Designing a nanobody against a ChsH2 OB-fold domain

How do you cover a greasy patch that has charges at its edges? This site on an actinomycete ChsH2 C-terminal OB-fold domain-containing protein presents tryptophans, an isoleucine and a valine on its strands, with glutamates and a polar loop nearby. Burying hydrocarbon is generally favorable, but taking water away from a polar group is costly unless a new partner replaces it.

Target sequence: MVGKVARDAATAEFFDGTARGELLLRRCHDGHLSSPYATACETCAAADLTATPAKGGGTVVSHAAAHRRDGTTLPLVIVELDEGPWWWSCVVGAEPHEVTTGARVRLHHERADGGSEAVPVFRLVAA

Starting nanobody: QVQLVESGGGLVQAGGSLRLSCAASGFTSRFYFMHWYRQAPGKEREWVAAIKVTSGRTHYADSVKGRFTISRDNAKNTVYLQMNSLKPEDTAVYYCNVKEFLGPGRTEDYWGQGTQVTVSA

Here is the predicted structure of the unmutated complex.
């Protein structure tokens, strides 16, 4: 479960995407994909980027645990999307010990409530 | 402290080959891409090749595709650029670049000092 999130002018396009169930990556005219909010292609430095939705599959490249005061823990991750870009997120529905480097994950979205923005999160892929 | 040291540059005749190396120290699991760039006299620095640190996926500028190969030796934290079928237009200072992932839309770039490649007719 994620906390409440609200947009601002800099994040509006991203949250338009999450409202559609998307994680918007940045595509250069040569077709390279970069992480959300990139202002230049992470591959070739091209400046003209357009939004394109990620397919949603990824692999955990780094993980940690956030320990909350109520005794619960939240797996925090950097995910490498199958398209290449990295994204900071969390894994929902799993304990930290279940999340390992190399684990396969799938994109989902959650809201804290009906007035909050949807945020991208990940779930472990069932075997 | 991240340090990048390029080597392997030199003078070569057109049609020849060189292999550049970039030894990285201070490398972390947050390194995202390694790149080669080049800058000819009087021109802007241009991107040449990239390798994604985790997957090893490679990318090339159209001007070098089929002639240059980027590769990485994880055990040595070294990136290579194999340059074949060299042309006088490839003459430039070649720079190694590493990108560290700091967050969405945020990366830190580290640059080496460069190595000169000169291709004579």
């Amino acid at each position: 479960m994620v906390g409440k999130v609200a947009r601002d002018a800099a994040t509006a396009e991203f949250f338009d995407g999450t409202a559609r169930g998307e994680l918007l990556l940045r595509r250069c005219h040569d077709g390279h994909l970069s992480s959300p909010y990139a202002t230049a292609c992470e591959t070739c430095a091209a400046a003209d980027l357009t939004a394109t939705p990620a397919k949603g599959g990824g692999t955990v490249v780094s993980h940690a645990a956030a320990h909350r005061r109520d005794g619960t823990t939240l797996p925090l991750v950097i995910v490498e999307l199958d398209e290449g870009p990295w994204w900071w997120s969390c894994v929902v529905g799993a304990e930290p010990h279940e999340v390992t480097t190399g684990a396969r994950v799938r994109l989902h979205h959650e809201r804290a409530d009906g007035g909050s923005e949807a945020v991208p999160v990940f779930r472990l892929v069932a075997a | 402290q991240v340090q990048l040291v390029e080597s392997g540059g030199g003078l070569v005749q057109a049609g020849g080959s060189l292999r550049l190396s970039c030894a990285a120290s201070g490398f972390t699991s947050r390194f995202y891409f390694m790149h080669w760039y080049r800058q000819a006299p009087g021109k802007e620095r241009e991107w040449v090749a990239a390798i994604k640190v985790t997957s090893g996926r490679t990318h090339y500028a159209d001007s070098v595709k089929g002639r240059f190969t980027i590769s990485r030796d994880n055990a040595k934290n070294t990136v290579y650029l194999q340059m074949n079928s060299l042309k006088p237009e490839d003459t430039a200072v070649y720079y190694c670049n590493v990108k560290e992932f700091l967050g969405p839309g945020r990366t830190e770039d580290y640059w080496g000092q460069g190595t000169q490649v000169t291709v004579s007719a």

Every structure and outcome here is computed, and nothing has been measured. Numbering runs sequentially along each chain, not by an antibody scheme. Each step changes the baseline, the best design so far. Target residues are called out as such, and all others are the binder's.

Step 1. In CDR1, leucine goes in place of both Phe31 and Tyr32, and methionine in place of Phe33. Phe31 grazes target Trp86, Tyr32 packs and hydrogen-bonds with target Glu42 and Trp86, and Phe33 rests on target Glu42 and Thr43. Should this variant bind worse than the baseline? Result: no, it is predicted to bind better, and becomes the baseline. Leu32 keeps the packing without the hydrogen bonds, Met33 retains target Thr43, and Lys99 now meets target Glu42. Slimmer side chains may let the loop settle more comfortably.

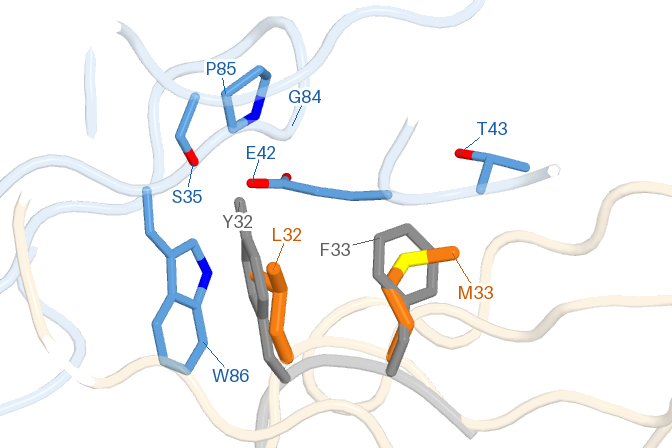
Leucine in place of Tyr32 and methionine in place of Phe33 near target Glu42, Thr43 and Trp86, with old side chains gray, new ones orange and target residues blue. Each close-up shows one of several predicted models, with close polar atoms joined by dashes; the discussion ignores those that don't recur across predictions.

Step 2. Lysine goes in place of Arg57, which brushes target Asp82 and Glu83, and asparagine in place of Phe101, which lies against target Ile78, Trp86, Trp87 and Trp88. Would you call this a stronger or weaker binder? Result: much weaker, by prediction, with no reliable bound arrangement. Lysine preserves the charge, so suspicion falls on the small amide, a poor cover for hydrophobic rings.

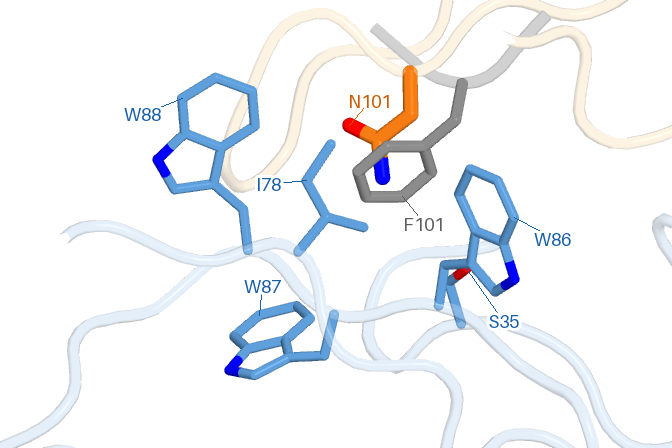
Asparagine in place of Phe101, with target Ile78, Trp86, Trp87 and Trp88.

Step 3. In CDR3, methionine goes in place of Lys99, threonine in place of Phe101, and aspartate in place of Thr107. Lys99 packs against target Glu42, Thr107 skims it, and Phe101 covers the tryptophans. How does binding change? Result: it is predicted to erode sharply, and the placement becomes uncertain. Losing the ring may hurt, as may removing a positive charge and adding a negative one beside a glutamate.

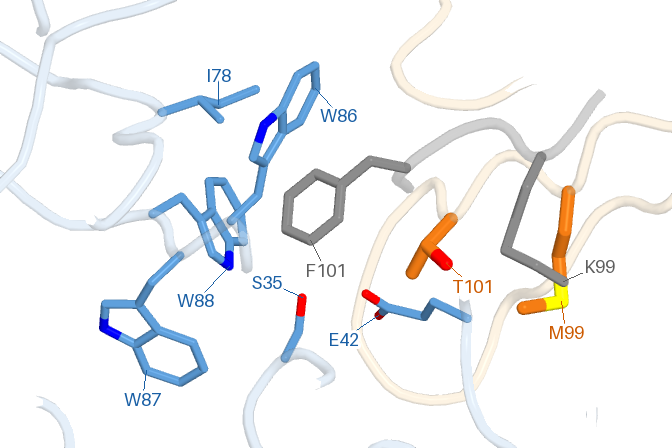
Threonine in place of Phe101 and methionine in place of Lys99, overlaid on the baseline pose near target Glu42, Trp86 and Trp88.

Step 4. Proline goes in place of Leu31, and leucine in place of both Arg57 and Gly105. The old residues make only glancing contact, respectively with target Trp86, target Asp82 and Glu83, and target Pro36 and Tyr37. Should binding fall below the baseline's? Result: yes, far below in the prediction, which finds no dependable pose. Adding proline and removing glycine both restrict the backbone, so the loops may be distorted.

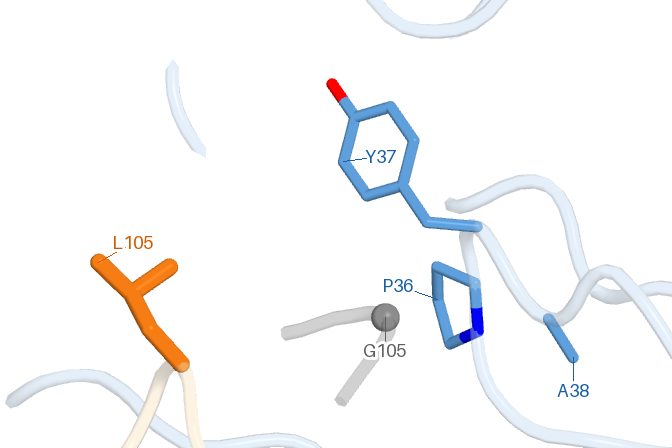
Leucine in place of Gly105, overlaid on the baseline pose beside target Pro36, Tyr37 and Ala38.

Step 5. Aspartate goes in place of Ser29, which lightly touches target Ser62 and Trp86, and glycine in place of Phe101, on the tryptophan patch. Is the binder stronger or weaker? Result: predicted to be far weaker, without a trustworthy complex. Glycine has no side chain to cover the patch and may loosen CDR3, though the added charge could contribute.

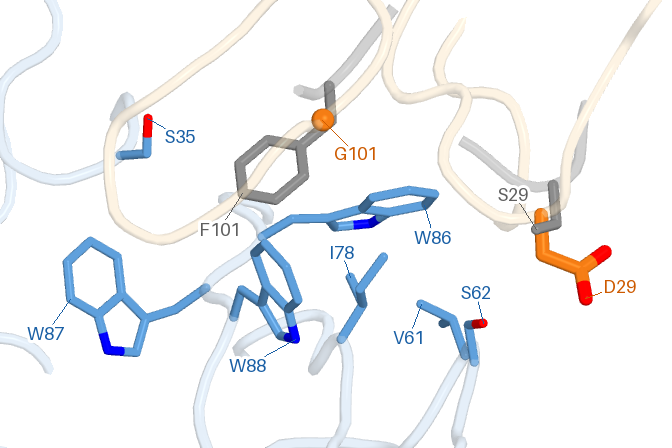
Glycine in place of Phe101 and aspartate in place of Ser29, with target Ser62, Ile78, Trp86 and Trp88.

Step 6. Methionine goes in place of Arg30, which leans on target Ile78, and phenylalanine in place of Pro104, which sits against target Trp87 and Trp88. What happens to binding? Result: it drops steeply in the prediction. Met30 shifts to target Val61 and Trp86, Phe104 keeps only target Trp88, and Leu32 leaves target Glu42. Proline's compact ring may shape the turn in a way that extra hydrophobic bulk cannot.

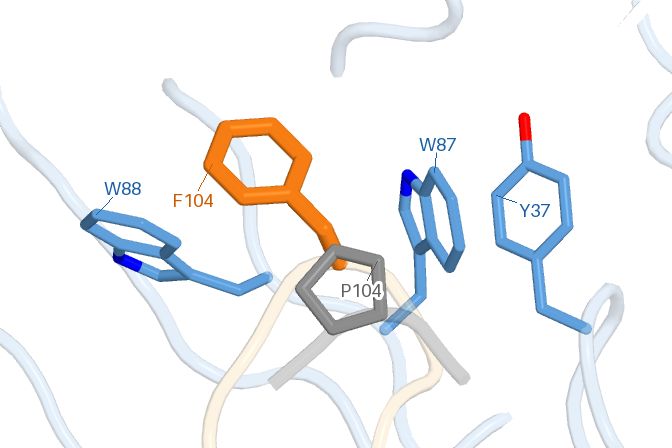
Phenylalanine in place of Pro104, with target Tyr37, Trp87 and Trp88.

Step 7. Tyrosine goes in place of Lys52, and phenylalanine in place of Gly103. Lys52, in CDR2, forms a salt bridge with target Glu80 and a hydrogen bond to the backbone of target Gly84, while Gly103 grazes target Trp88. Should this bind worse than the baseline? Result: yes, it is expected to bind worse. Tyr52 merely packs on target Gly84, Thr54 loses its hydrogen bond to target Glu80, and Phe103 finds no lasting partner. Leaving that glutamate less well paired is a plausible cost.

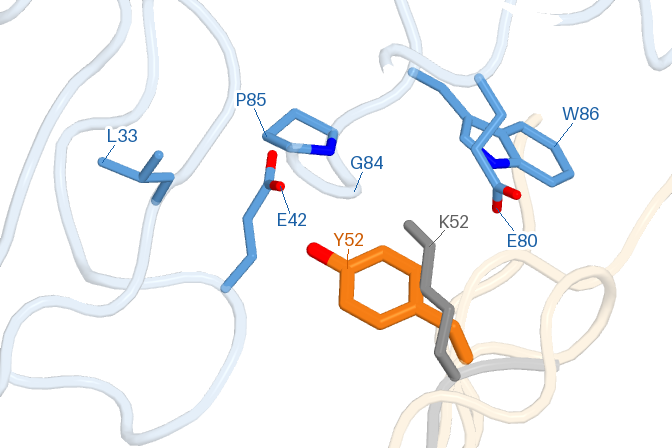
Tyrosine in place of Lys52, with target Glu80, Gly84, Pro85 and Trp86.

Step 8. Asparagine goes in place of Val53, which has no consistent target contact, and alanine in place of Thr54, which packs and hydrogen-bonds with target Glu80. Would you expect a stronger or weaker binder? Result: stronger, by prediction, and both substitutions are carried forward. The new residues only brush target Trp86, Lys52 loses its salt bridge, and Leu32 loses its packing. However, Leu31 now nestles against target Ile78, Trp86 and Trp88, and Arg57 pairs with target Glu80. The gain may come indirectly, from this reseating.

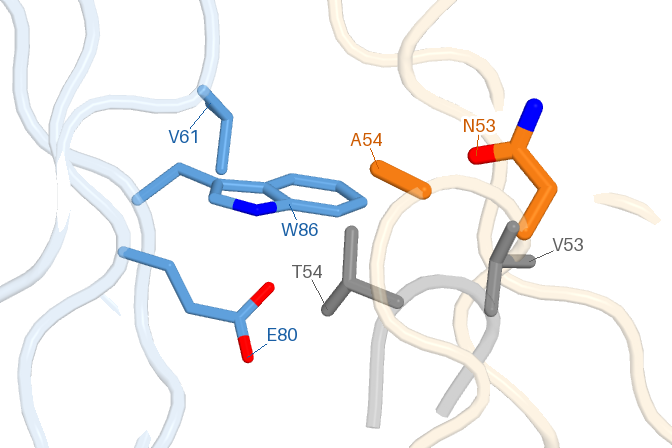
Alanine in place of Thr54 and asparagine in place of Val53, with target Val61, Glu80 and Trp86.

Step 9. Isoleucine goes in place of Leu32, tyrosine in place of Phe101, and aspartate in place of Gly103. Phe101 now packs on target Glu42 and Trp86, while Leu32 skims target Trp86 and Gly103 skims target Trp88. How does binding respond? Result: it is predicted to erode badly. All three positions keep their contacts, and only the packing of Lys99 on target Glu42 disappears. The contacts do not explain so large a loss.

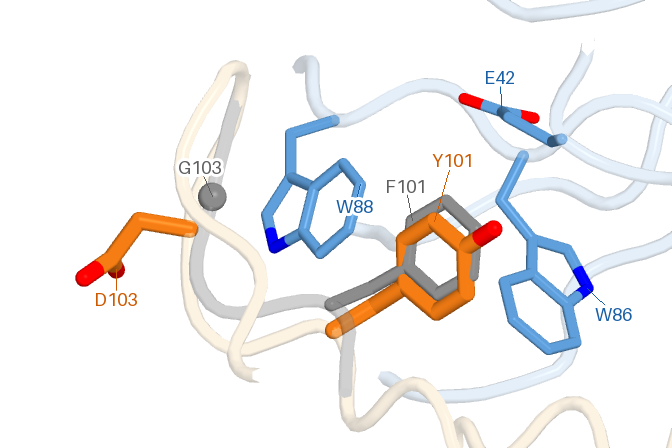
Tyrosine in place of Phe101 and aspartate in place of Gly103, with target Glu42, Trp86 and Trp88.

Step 10. Phenylalanine goes in place of Leu31, asparagine in place of Phe101, and glutamate in place of Gly103. Leu31 fills the space by target Ile78, Trp86 and Trp88, Phe101 lies on target Glu42 and Trp86, and Gly103 just reaches target Trp88. Should this bind worse than the baseline? Result: yes, much worse by prediction, with no credible docking. A bulkier residue and two polar ones arrive around the same hydrophobic patch, and any could be responsible.

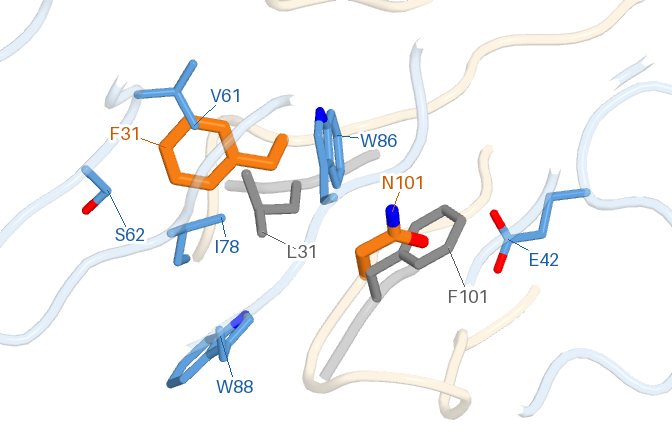
Phenylalanine in place of Leu31 and asparagine in place of Phe101, with target Glu42, Ile78, Trp86 and Trp88.

Step 11. Glutamate goes in place of Leu31, on the hydrophobic patch, and threonine in place of Met33, which packs on target Glu42 and Thr43. Is this stronger or weaker? Result: far weaker in the model, and its position on the target is unresolved. A carboxylate would probably pay heavily to shed water here, and threonine lacks methionine's reach.

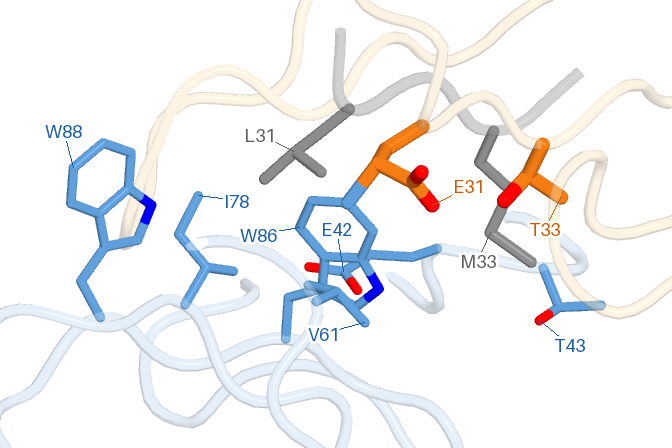
Glutamate in place of Leu31 and threonine in place of Met33, with target Glu42, Thr43, Ile78, Trp86 and Trp88.

Step 12. Alanine goes in place of His35, which hydrogen-bonds to the backbone of target Glu42 and Thr43, and isoleucine in place of Gly103, at the edge of target Trp88. What does this do to binding? Result: it erodes predicted binding. Ala35 makes no sustained contact, Met33 slips off target Glu42, and Ile103 still only grazes the tryptophan. The missing hydrogen bonds are the likeliest cause.

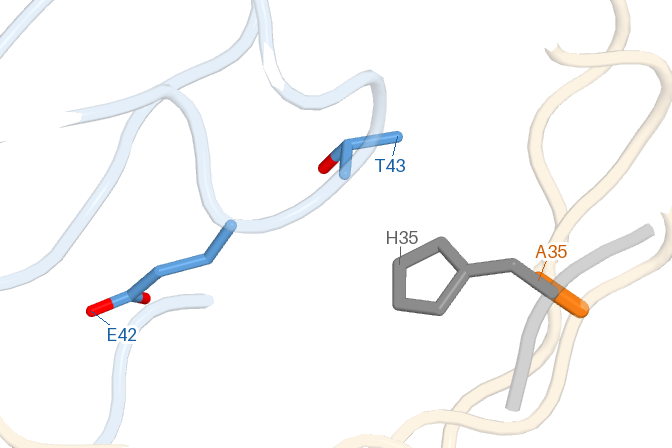
Alanine in place of His35, with target Glu42 and Thr43.

Step 13. Threonine goes in place of both Ala54 and Arg57. Ala54 brushes target Trp86, while Arg57 forms a salt bridge with target Glu80, hydrogen-bonds to the backbone of target Asp82, and packs on target Gly84. Should this bind worse than the baseline? Result: no, it is predicted to bind better, and becomes the baseline. Thr57 makes no regular contact, but Thr54 hydrogen-bonds to target Glu80 as Ser55 stops doing so, and both Thr54 and Met33 pack on target Trp86. Threonine's hydroxyl and methyl may suit this boundary, although the gain in step 8 without it suggests that its value depends on its neighbors.

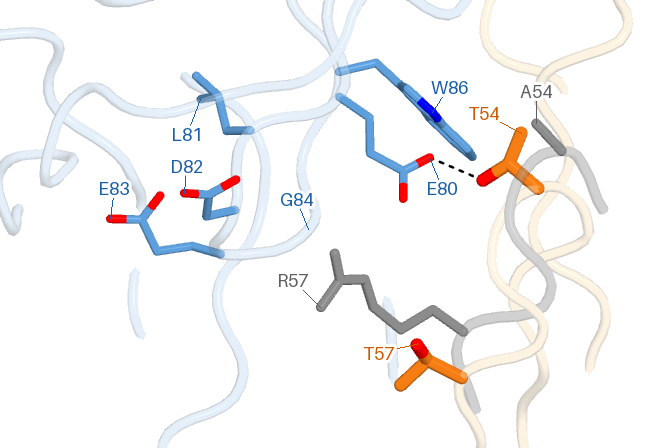
Threonine in place of both Arg57 and Ala54, with target Glu80, Asp82, Gly84 and Trp86.

Step 14. Asparagine goes in place of Leu31, phenylalanine in place of His35, and lysine in place of Pro104. Leu31 and Pro104 cover the target's tryptophans, and His35 bonds to the backbone of its loop. Would you call this stronger or weaker? Result: much weaker, by prediction, with no convincing bound structure. Each substitution seems mismatched, putting polar groups on hydrocarbon or a nonpolar ring against backbone that needs a partner.

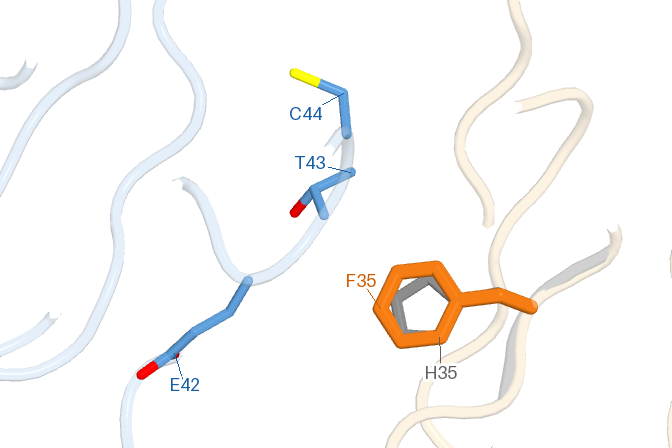
Phenylalanine in place of His35, overlaid on the baseline pose beside target Glu42, Thr43 and Cys44.

Step 15. Isoleucine goes in place of Arg30, now barely reaching target Ser62, and tyrosine in place of Leu32, which skims target Trp86. How does binding change? Result: predicted binding stays about as it is, and the baseline stands. The new residues make the same faint contacts, suggesting that both positions now lie at the rim.

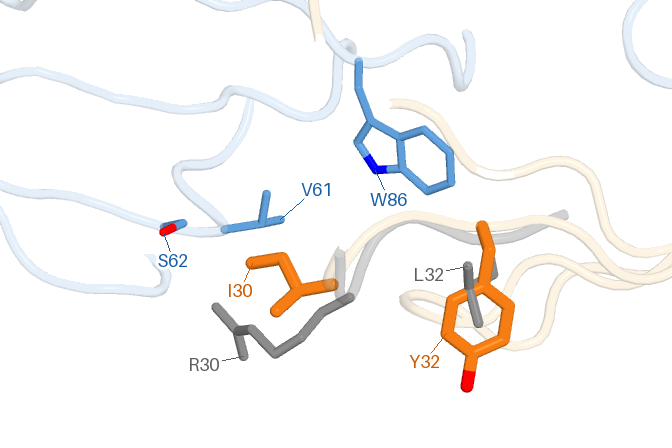
Isoleucine in place of Arg30 and tyrosine in place of Leu32, with target Val61, Ser62 and Trp86.

Step 16. Valine goes in place of Leu31, arginine in place of Thr54, and leucine in place of Phe101. All three old residues pack on target Trp86, with Leu31 also covering target Ile78 and Trp88, Thr54 bonding to target Glu80, and Phe101 meeting target Glu42. Should this bind worse than the baseline? Result: yes, it is predicted to bind far worse. Arg54 gains a salt bridge with target Glu80, and Leu101 packs on target Ile78 and Trp86. But Val31 only brushes target Trp86, and Met33 and Lys52 come off it. The new ion pair apparently cannot make up for poorer packing.

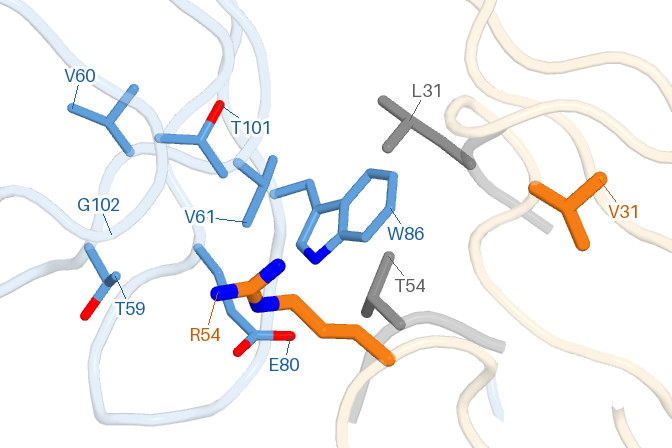
Arginine in place of Thr54 and valine in place of Leu31, with target Val61, Glu80 and Trp86.

The best design comes from step 13. It differs from the start at Leu31, Leu32, Met33, Asn53 and Thr57, has a confidently modelled interface, and is predicted to bind far better.

Final nanobody: QVQLVESGGGLVQAGGSLRLSCAASGFTSRLLMMHWYRQAPGKEREWVAAIKNTSGTTHYADSVKGRFTISRDNAKNTVYLQMNSLKPEDTAVYYCNVKEFLGPGRTEDYWGQGTQVTVSA

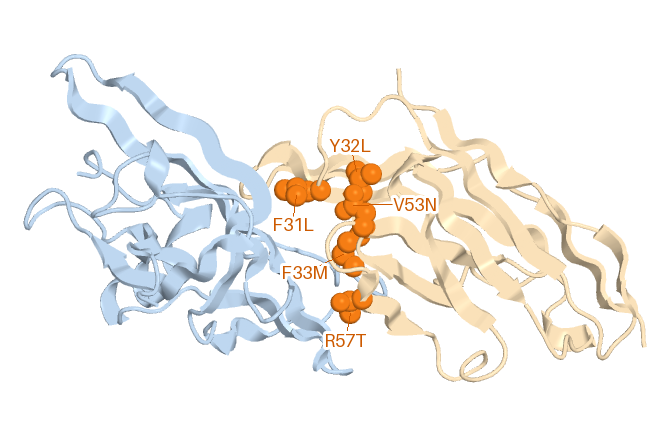
The final complex, with the target pale blue, the binder pale orange, and side chains that differ from the start as orange spheres.

What does this target want? The predictions favor close-fitting nonpolar cover for target Ile78 and Trp86 to Trp88, shared among Leu31, Met33, Phe101 and Pro104. At the target loop around Glu42 and Thr43, they favor backbone hydrogen bonds from His35 and Trp47, with packing from His59 and Lys99. On the other flank they favor polar side chains that also pack, with Lys52 bonding to target Gly84 and Thr54 to target Glu80, both resting on target Trp86.

The predictions argue against polar or charged residues on the hydrophobic patch, against stripping His35 of its hydrogen bonds, and against giving up packing for a salt bridge. Even hydrophobic replacements for Leu31, Phe101 or Pro104 appear only in variants predicted to bind much worse, so shape probably matters too. Since no substitution is tested alone, these preferences remain inferences from combinations.